The starting design was an 80-residue minibinder with three helices, modelled against a Tyr recombinase domain-containing protein from Armillaria.

Target sequence: MAPPSTKAPRMPVTEKHIASLRSHLDLNDPFDAAVWAVATIAWHGCARLGELLPSQSKPFNTSRNVYRACPRKSGIASNGYEWINLFIPYTKTKKFRGDWISLTSTNDVSDPIHALQNHLNINNDLPSEAPLFAYSLSSSSWGKLSKEAFLARCAQIWALDDLDAASGHSFRIGGTTYLLLLGVDPWVVMKQGRWSSKAFLLYWRKVEEILPLFIGDAMDKFTSIKNAVSRLGSL

Starting binder sequence: SLRRVARRYLRTPKGKLLLKRERELRAVIRKVREYYGDGDDVDDDSLENSNPELEAEFFAALDEFAAAHREYLAVLAAAQ

This is the structural model for those sequences.
């Protein structure tokens, strides 16, 4: 077991991690379709996994967990990009007031709106009060996708590509960092991730080690930067 | 070609300002780490202490860096 000081940096889920998932997941498989929807929504929506998925150890509960009939809003922004807002019934900070995850179409292979639609199409015959990311089983029943099962599938795939496994917060941190590296205004990123000002300040403790990437390594990722600037319309 | 554009930009007054803003932001981030520690919890419910002066310093530094960074990215995007 490696000493703590020799561990890989606690990197957020990066574009490489998302690309790795896309290359190995079978989007026609009920389970993998659900996994892909969660990954892209958590990453682009800067969501905590516990906001999207029930834990394995607790029963599913529509007062706490996102379900198929949860409120959703959708439309097309003035810049032509499709958007969806997903209601999440319970969050650690807002409790039962709930909150809204904001998603816009990326128009690339990681598009969270397309991923959600694919999941719902593949997993189409489930009750309105089933978990949003429940997946069909061959026996006319459905399975609960837990946070733990999701992370295990991701870790399995990342191991195939020699990428480090991520924790439950790594999608939220990774999505936030991704948008910042692409030049999205930090105040817009703060709104996108539903960060309080204090929580956003504390997030930046984790970014110091990668801050040079905003200048130096951005040159190696310019295709991604250019596409994000066009997509977000904020520049 | 973009690497050359970036290197040339970073030698201009605006490029030097970007580098200065990066150093200033990094310095404030280190103050944040010294005050709040290196914890993994980013939930503000778990940290009850407050430092409004440090928080204001951080957001001022962040705004300045972000503005300079956006100009840099726009120059690189225009060069393609």
């Amino acid at each position: 077991m490696a000493p703590p000081s020799t561990k890989a940096p606690r990197m957020p889920v990066t574009e490489k991690h998302i690309a790795s998932l896309r290359s190995h997941l079978d989007l026609n498989d009920p389970f993998d379709a659900a996994v892909w929807a969660v990954a892209t929504i958590a990453w682009h929506g800067c969501a905590r996994l516990g906001e999207l998925l029930p834990s394995q150890s607790k029963p599913f509960n529509t007062s706490r967990n996102v379900y198929r009939a949860c409120p959703r809003k959708s439309g097309i922004a003035s810049n032509g990009y499709e958007w969806i807002n997903l209601f999440i019934p319970y969050t650690k900070t807002k409790k039962f007031r709930g909150d809204w995850i904001s998603l816009t179409s990326t128009n690339d292979v990681s598009d969270p709106i397309h991923a959600l639609q694919n999941h719902l199409n593949i997993n189409n015959d489930l009750p309105s009060e089933a978990p949003l990311f429940a997946y069909s089983l061959s026996s006319s029943s459905w399975g609960k996708l837990s946070k733990e099962a999701f992370l295990a599938r991701c870790a399995q795939i990342w191991a195939l590509d020699d990428l480090d496994a991520a924790s439950g917060h790594s999608f939220r941190i990774g999505g936030t960092t991704y948008l910042l590296l692409l030049g999205v205004d930090p105040w817009v990123v703060m709104k996108q991730g539903r960060w309080s000002s204090k929580a956003f300040l504390l997030y930046w403790r984790k970014v110091e080690e990668i801050l040079p990437l905003f200048i130096g390594d951005a040159m190696d990722k310019f295709t991604s930067i250019k596409n994000a600037v066009s997509r977000l319309g904020s520049l | 070609s973009l690497r050359r554009v970036a290197r040339r930009y970073l030698r201009t007054p605006k490029g030097k300002l970007l580098l200065k803003r990066e150093r200033e932001l990094r310095a404030v981030i280190r103050k944040v780490r010294e005050y709040y520690g290196d914890g993994d919890d980013v939930d503000d419910d778990s940290l009850e202490n407050s430092n409004p002066e440090l928080e204001a310093e951080f957001f001022a530094a962040l705004d300045e860096f972000a503005a300079a960074h956006r100009e840099y990215l726009a120059v690189l995007a225009a060069a393609q």

The binder's second and third helices lay along a largely hydrophobic stretch of the target that included Trp187, Leu201, Trp204, Leu211, Phe214 and Ile215. Its first helix reached the target's Met219 and Phe222. Arginines on the second helix paired with the target's Glu208, and an acidic loop ran past the target's Arg48, Lys92 and Arg205.

All structures and outcomes here were computed, with each design judged at its predicted interface, and none was measured. Each mutant was compared with the baseline, the best design up to that point.

## Mutant 1: L25A and D40N

The binder's Leu25, on the second helix, rested against the target's Leu211, while Asp40 in the loop grazed the target's Lys206. With L25A and D40N together, predicted affinity fell, and neither edit was kept.

Ala25 hardly reached Leu211, and Asn40 only brushed the target's Lys7 and Arg205. Shrinking a leucine gives up hydrophobic contact, and neutralizing an aspartate weakens attraction to basic neighbors. Either could have been the cause.

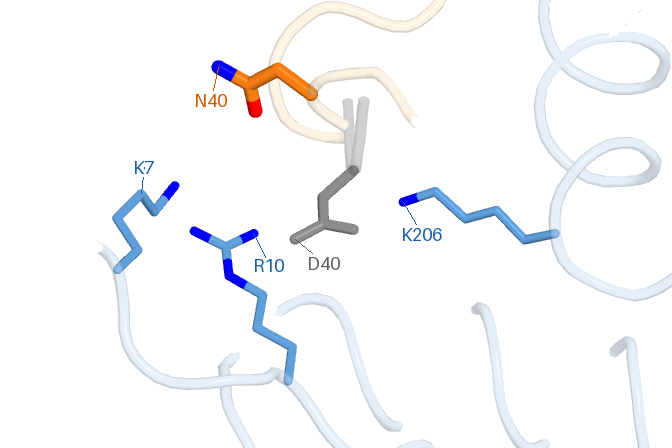
D40N near the target's Lys7, Arg10 and Lys206, with the old side chain gray, the new one orange and target residues blue. Here and below, any dashes link polar atoms that lie close in one sampled model; the discussion ignores those that don't recur across predictions.

## Mutant 2: Y36V and H69Y

Y36V replaced a second-helix tyrosine that covered the target's Lys198, Leu201 and Leu202. H69Y replaced a third-helix histidine that touched the target's Leu181 and Phe214 and hydrogen-bonded to the Phe214 backbone. The calculation strongly disfavored the pair, and the baseline stood.

The binder could not be placed reliably, so there were no new contacts to read. Valine may have covered too little surface, or tyrosine may have fitted poorly at position 69.

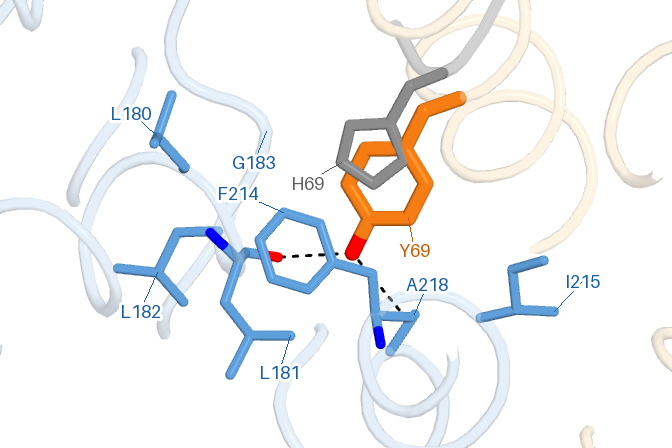
H69Y among target residues including Leu181, Phe214 and Ile215.

## Mutant 3: V42D

The binder's Val42 sat in the loop, in marginal contact with the target's Lys206. V42D left predicted affinity about the same and was not adopted.

Asp42 lay near the target's Lys92 but formed no salt bridge, which may be why the added charge earned nothing.

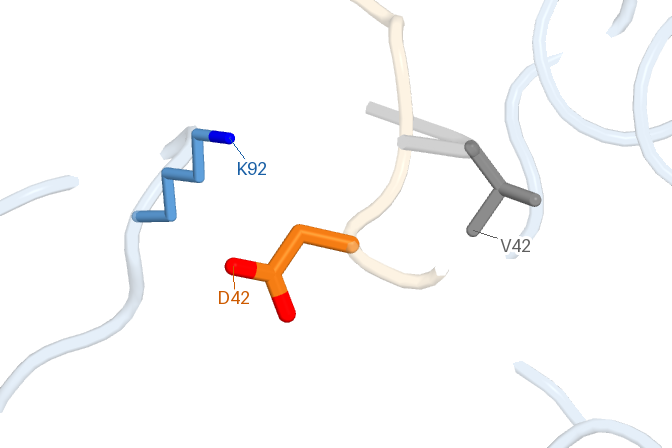
V42D beside the target's Lys92, with the old binder laid onto the new pose.

## Mutant 4: R26K

On the second helix, the binder's Arg26 leaned on the target's Glu208 and Pro212 and hydrogen-bonded to the Glu208 backbone. R26K came out roughly level in the prediction, so arginine stayed.

Lys26 lost that bond and only skimmed Glu208 and Leu211. A long, positive side chain was perhaps enough beside the acidic Glu208.

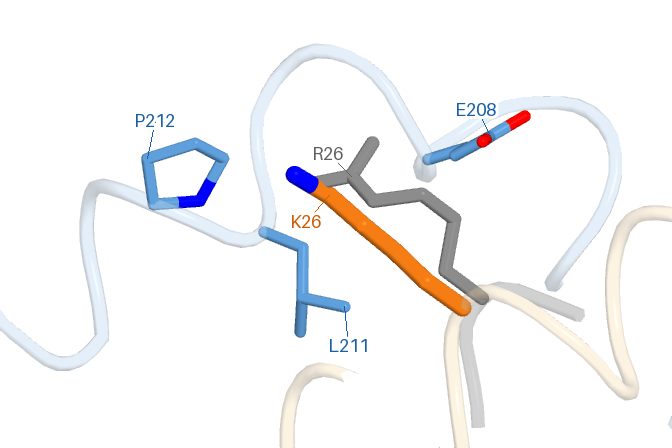
R26K with the target's Glu208, Leu211 and Pro212.

## Mutant 5: D38Q

D38Q changed a binder loop residue that had only glancing contact with the target's Arg205. Predicted affinity hardly moved, and the edit was dropped.

Gln38 stayed at the fringe of Arg205 and Lys206, suggesting that this side chain contributed little in either form.

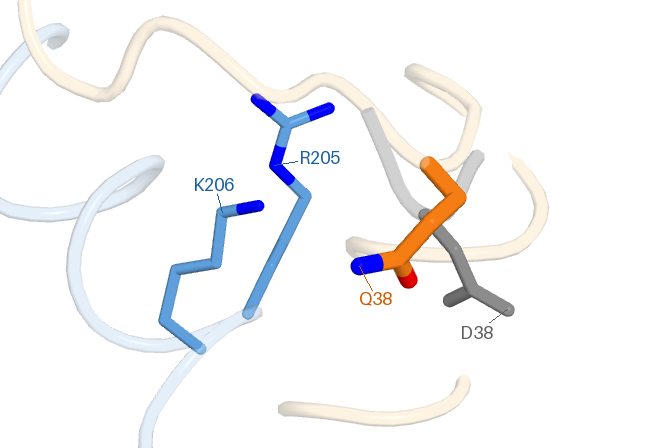
D38Q next to the target's Arg205 and Lys206.

## Mutant 6: E48K and F59Y

The binder's Glu48, in the loop, lightly touched the target's Lys198. Phe59, on the third helix, nestled among the target's Trp187, Met190, Ser197 and Phe200. Predicted affinity rose with E48K and F59Y, and this mutant became the baseline.

Lys48 remained peripheral. Tyr59 kept the ring's contacts, added Leu201, and hydrogen-bonded to the backbone of Ser197 and Leu201. Tyrosine suits a hydrophobic site with backbone at its edge, since its hydroxyl can bond while its ring stays covered. That made F59Y the likelier contributor, though it was not tested alone.

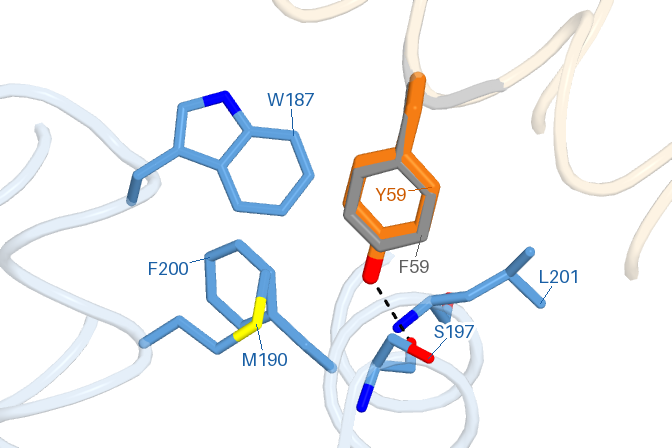
F59Y among the target's Trp187, Met190, Ser197, Phe200 and Leu201.

## Mutant 7: H69R

In the new baseline, the binder's His69 lay against the target's Phe214 and hydrogen-bonded to its backbone. H69R came out ahead in the prediction and was carried forward.

Arg69 preserved both interactions and also bonded to the backbone of the target's Leu180 and Leu181. These residues end a helix, where exposed carbonyl oxygens welcome a positive hydrogen-bond donor, so arginine's reach probably explained the gain. Next door, the binder's Arg70 formed a salt bridge with the target's Asp185.

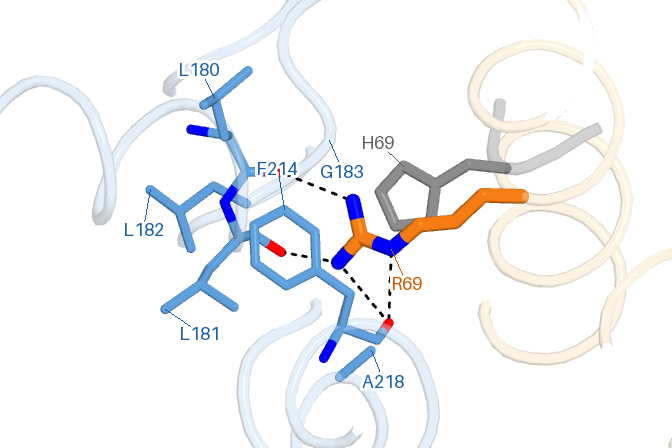
H69R with target residues including Leu180, Leu181 and Phe214.

## Mutant 8: L18N and F58Y

L18N altered a second-helix leucine that met the target's Ile215, and F58Y altered a third-helix ring set against the target's Leu201 and Trp204. The combination was expected to hurt badly and was discarded.

No dependable binding arrangement emerged. Both edits put polar groups into hydrophobic contacts, where they may have lacked hydrogen-bond partners, but their separate effects were unknown.

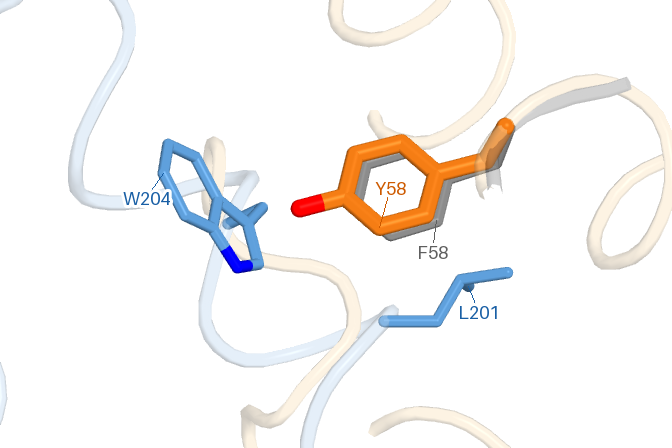
F58Y by the target's Leu201 and Trp204, with the mutant laid onto the earlier design's pose.

## Mutant 9: L2D and F58R

The binder's Leu2, on the first helix, touched the target's Phe222, and Phe58 still lay against Leu201 and Trp204. With L2D and F58R, predicted affinity was far lower, leaving the baseline in place.

The modelled complex was again too uncertain to interpret. Burying charge against nonpolar side chains is costly, which could explain the result at either position.

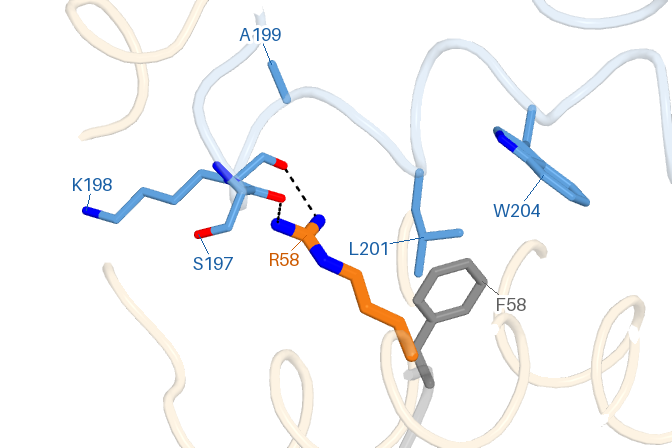
F58R near target residues including Lys198, Leu201 and Trp204.

## Mutant 10: D40R and R69L

The binder's Asp40 lay loosely by the target's His169 and Lys206, while Arg69 bonded to the backbone of Leu180, Leu181 and Phe214. D40R with R69L fell far behind in the prediction and was not kept.

Arg40 brought positive charge close to the target's Lys7. Leu69, whose side chain cannot hydrogen-bond, lost the backbone bonds and scarcely met Phe214. Repulsion and lost bonding may both have mattered.

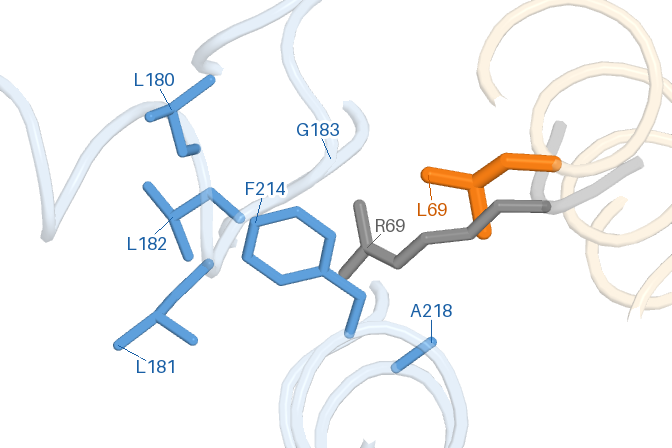
R69L with target residues including Leu180, Leu181 and Phe214.

## Mutant 11: A77E

Near the end of the third helix, the binder's Ala77 just reached the target's Phe222. A77E made no real difference to predicted affinity, and alanine was retained.

Glu77 made fuller contact with Phe222, but the binder's Leu76 lost its own contact with that ring, so the two changes may have cancelled.

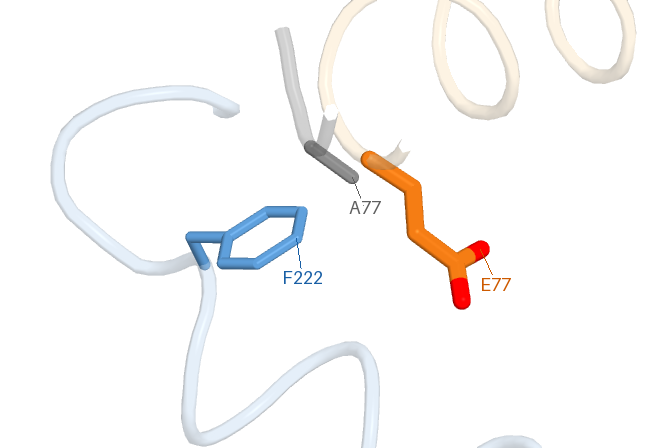
A77E beside the target's Phe222.

## Mutant 12: D38Q

D38Q was tried again on the current baseline, where the binder's Asp38 still only grazed the target's Arg205. The calculation was indifferent, and the baseline was unchanged.

Gln38 touched Arg205 just as lightly, consistent with a position outside the working interface.

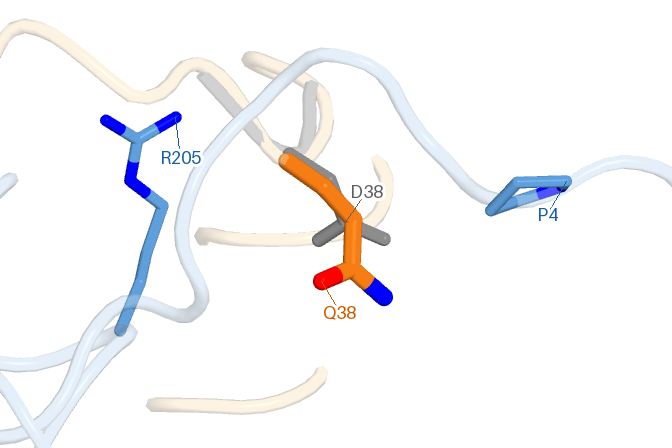
D38Q near the target's Pro4 and Arg205.

## Mutant 13: E22L and D63A

The binder's Glu22, on the second helix, lay against the target's Leu211 and Ile215. Asp63, on the third, hydrogen-bonded to the target's Trp187. Predicted affinity was higher with E22L and D63A, and both entered the baseline.

Leu22 met the same residues as the glutamate, while Ala63 gave up the hydrogen bond and most contact with Trp187. The binder's Arg26 and Arg33 gained salt bridges to the target's Glu208 and Glu209, respectively. Leucine plausibly suited the nonpolar patch better than a charged group, though the credit could not be divided between the edits.

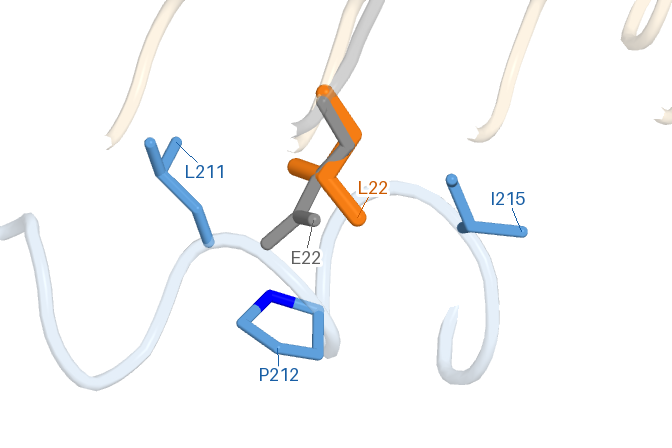
E22L with the target's Leu211, Pro212 and Ile215.

## Mutant 14: Y72W

On the third helix, the binder's Tyr72 rested on the target's Ile215 and hydrogen-bonded to its backbone. Predicted affinity held steady with Y72W, which was not taken up.

Trp72 kept the contact without the bond, suggesting that an aromatic ring mattered more here than the hydroxyl.

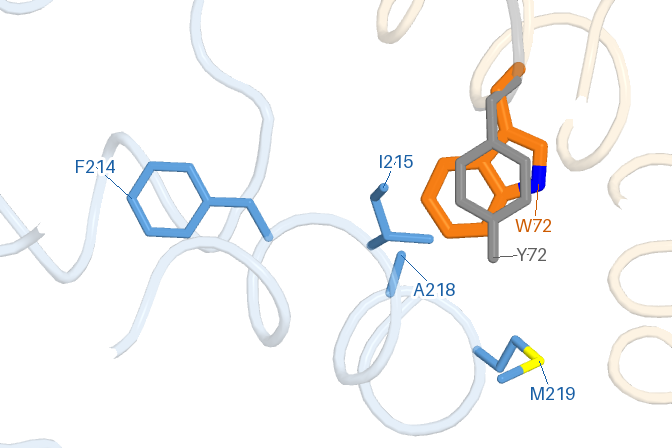
Y72W near the target's Phe214, Ile215, Ala218 and Met219.

## Mutant 15: Y36R and Y59W

Y36R replaced the binder ring covering the target's Lys198, Leu201 and Leu202. Y59W replaced the one that sat among Trp187, Phe200 and Leu201 and bonded to the Ser197 backbone. Predicted affinity dropped sharply, and both tyrosines stayed.

The prediction gave no trustworthy placement. Arginine may have been repelled by Lys198, or tryptophan may have been too bulky for a site that accepted phenylalanine and tyrosine.

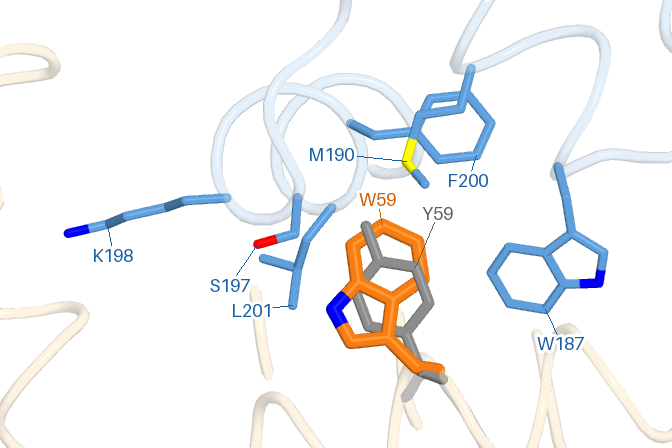
Y59W among target residues including Trp187, Ser197 and Phe200, with the mutant laid onto the earlier design's pose.

## Mutant 16: R26T

By now the binder's Arg26 touched the target's Leu211 and Pro212 and held Glu208 through both a salt bridge and a backbone hydrogen bond. R26T was heavily disfavored by the calculation and was set aside.

Thr26 made only faint contact with Glu208 and Leu211, and the bridge from the binder's Arg33 to the target's Glu209 also vanished. Since lysine had been tolerated on an earlier baseline, length and positive charge were probably what threonine lacked.

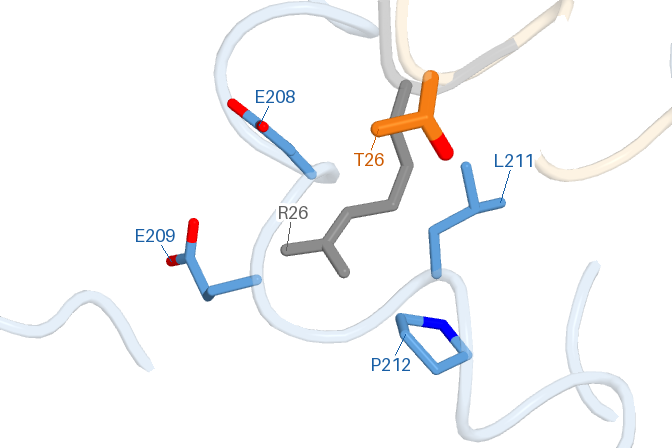
R26T with the target's Glu208, Glu209, Leu211 and Pro212.

## The resulting design

The best design was mutant 13, carrying E22L, E48K, F59Y, D63A and H69R. Its predicted affinity was far higher than the starting design's, and its interface was modelled with confidence.

Final binder sequence: SLRRVARRYLRTPKGKLLLKRLRELRAVIRKVREYYGDGDDVDDDSLKNSNPELEAEFYAALAEFAAARREYLAVLAAAQ

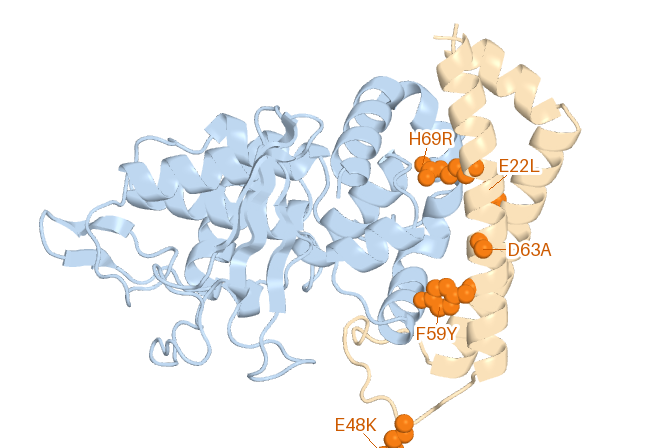
The whole final complex, with the target pale blue, the binder pale orange and side chains that differ from the start as orange spheres.

## What this target wants

The predictions favored hydrophobic coverage of the target's helices: binder leucines at 18, 22 and 25 against Leu211 and Ile215, and aromatic rings at 36 and 58 around Leu201. Position 72 accepted tyrosine or tryptophan.

They also favored side chains that reached polar groups bordering this surface. The binder's Arg69, supported by a single edit, bonded to the backbone of the target's Leu180, Leu181 and Phe214, and Tyr59 bonded to that of Ser197. Position 26 preferred a long, basic residue, joining Arg30 and Arg33 around the target's Glu208. In the loop, the binder's Asp40 and Asp43 paired with basic target residues, while edits at 38, 42 and, further along, 77 changed little.

The calculation disfavored a short side chain at 26. On weaker evidence from paired edits, it also argued against shrinking 25 or 36, adding polarity or charge at 2, 18, 36 or 58, enlarging Tyr59, replacing Arg69 with leucine, and removing the negative charge at 40.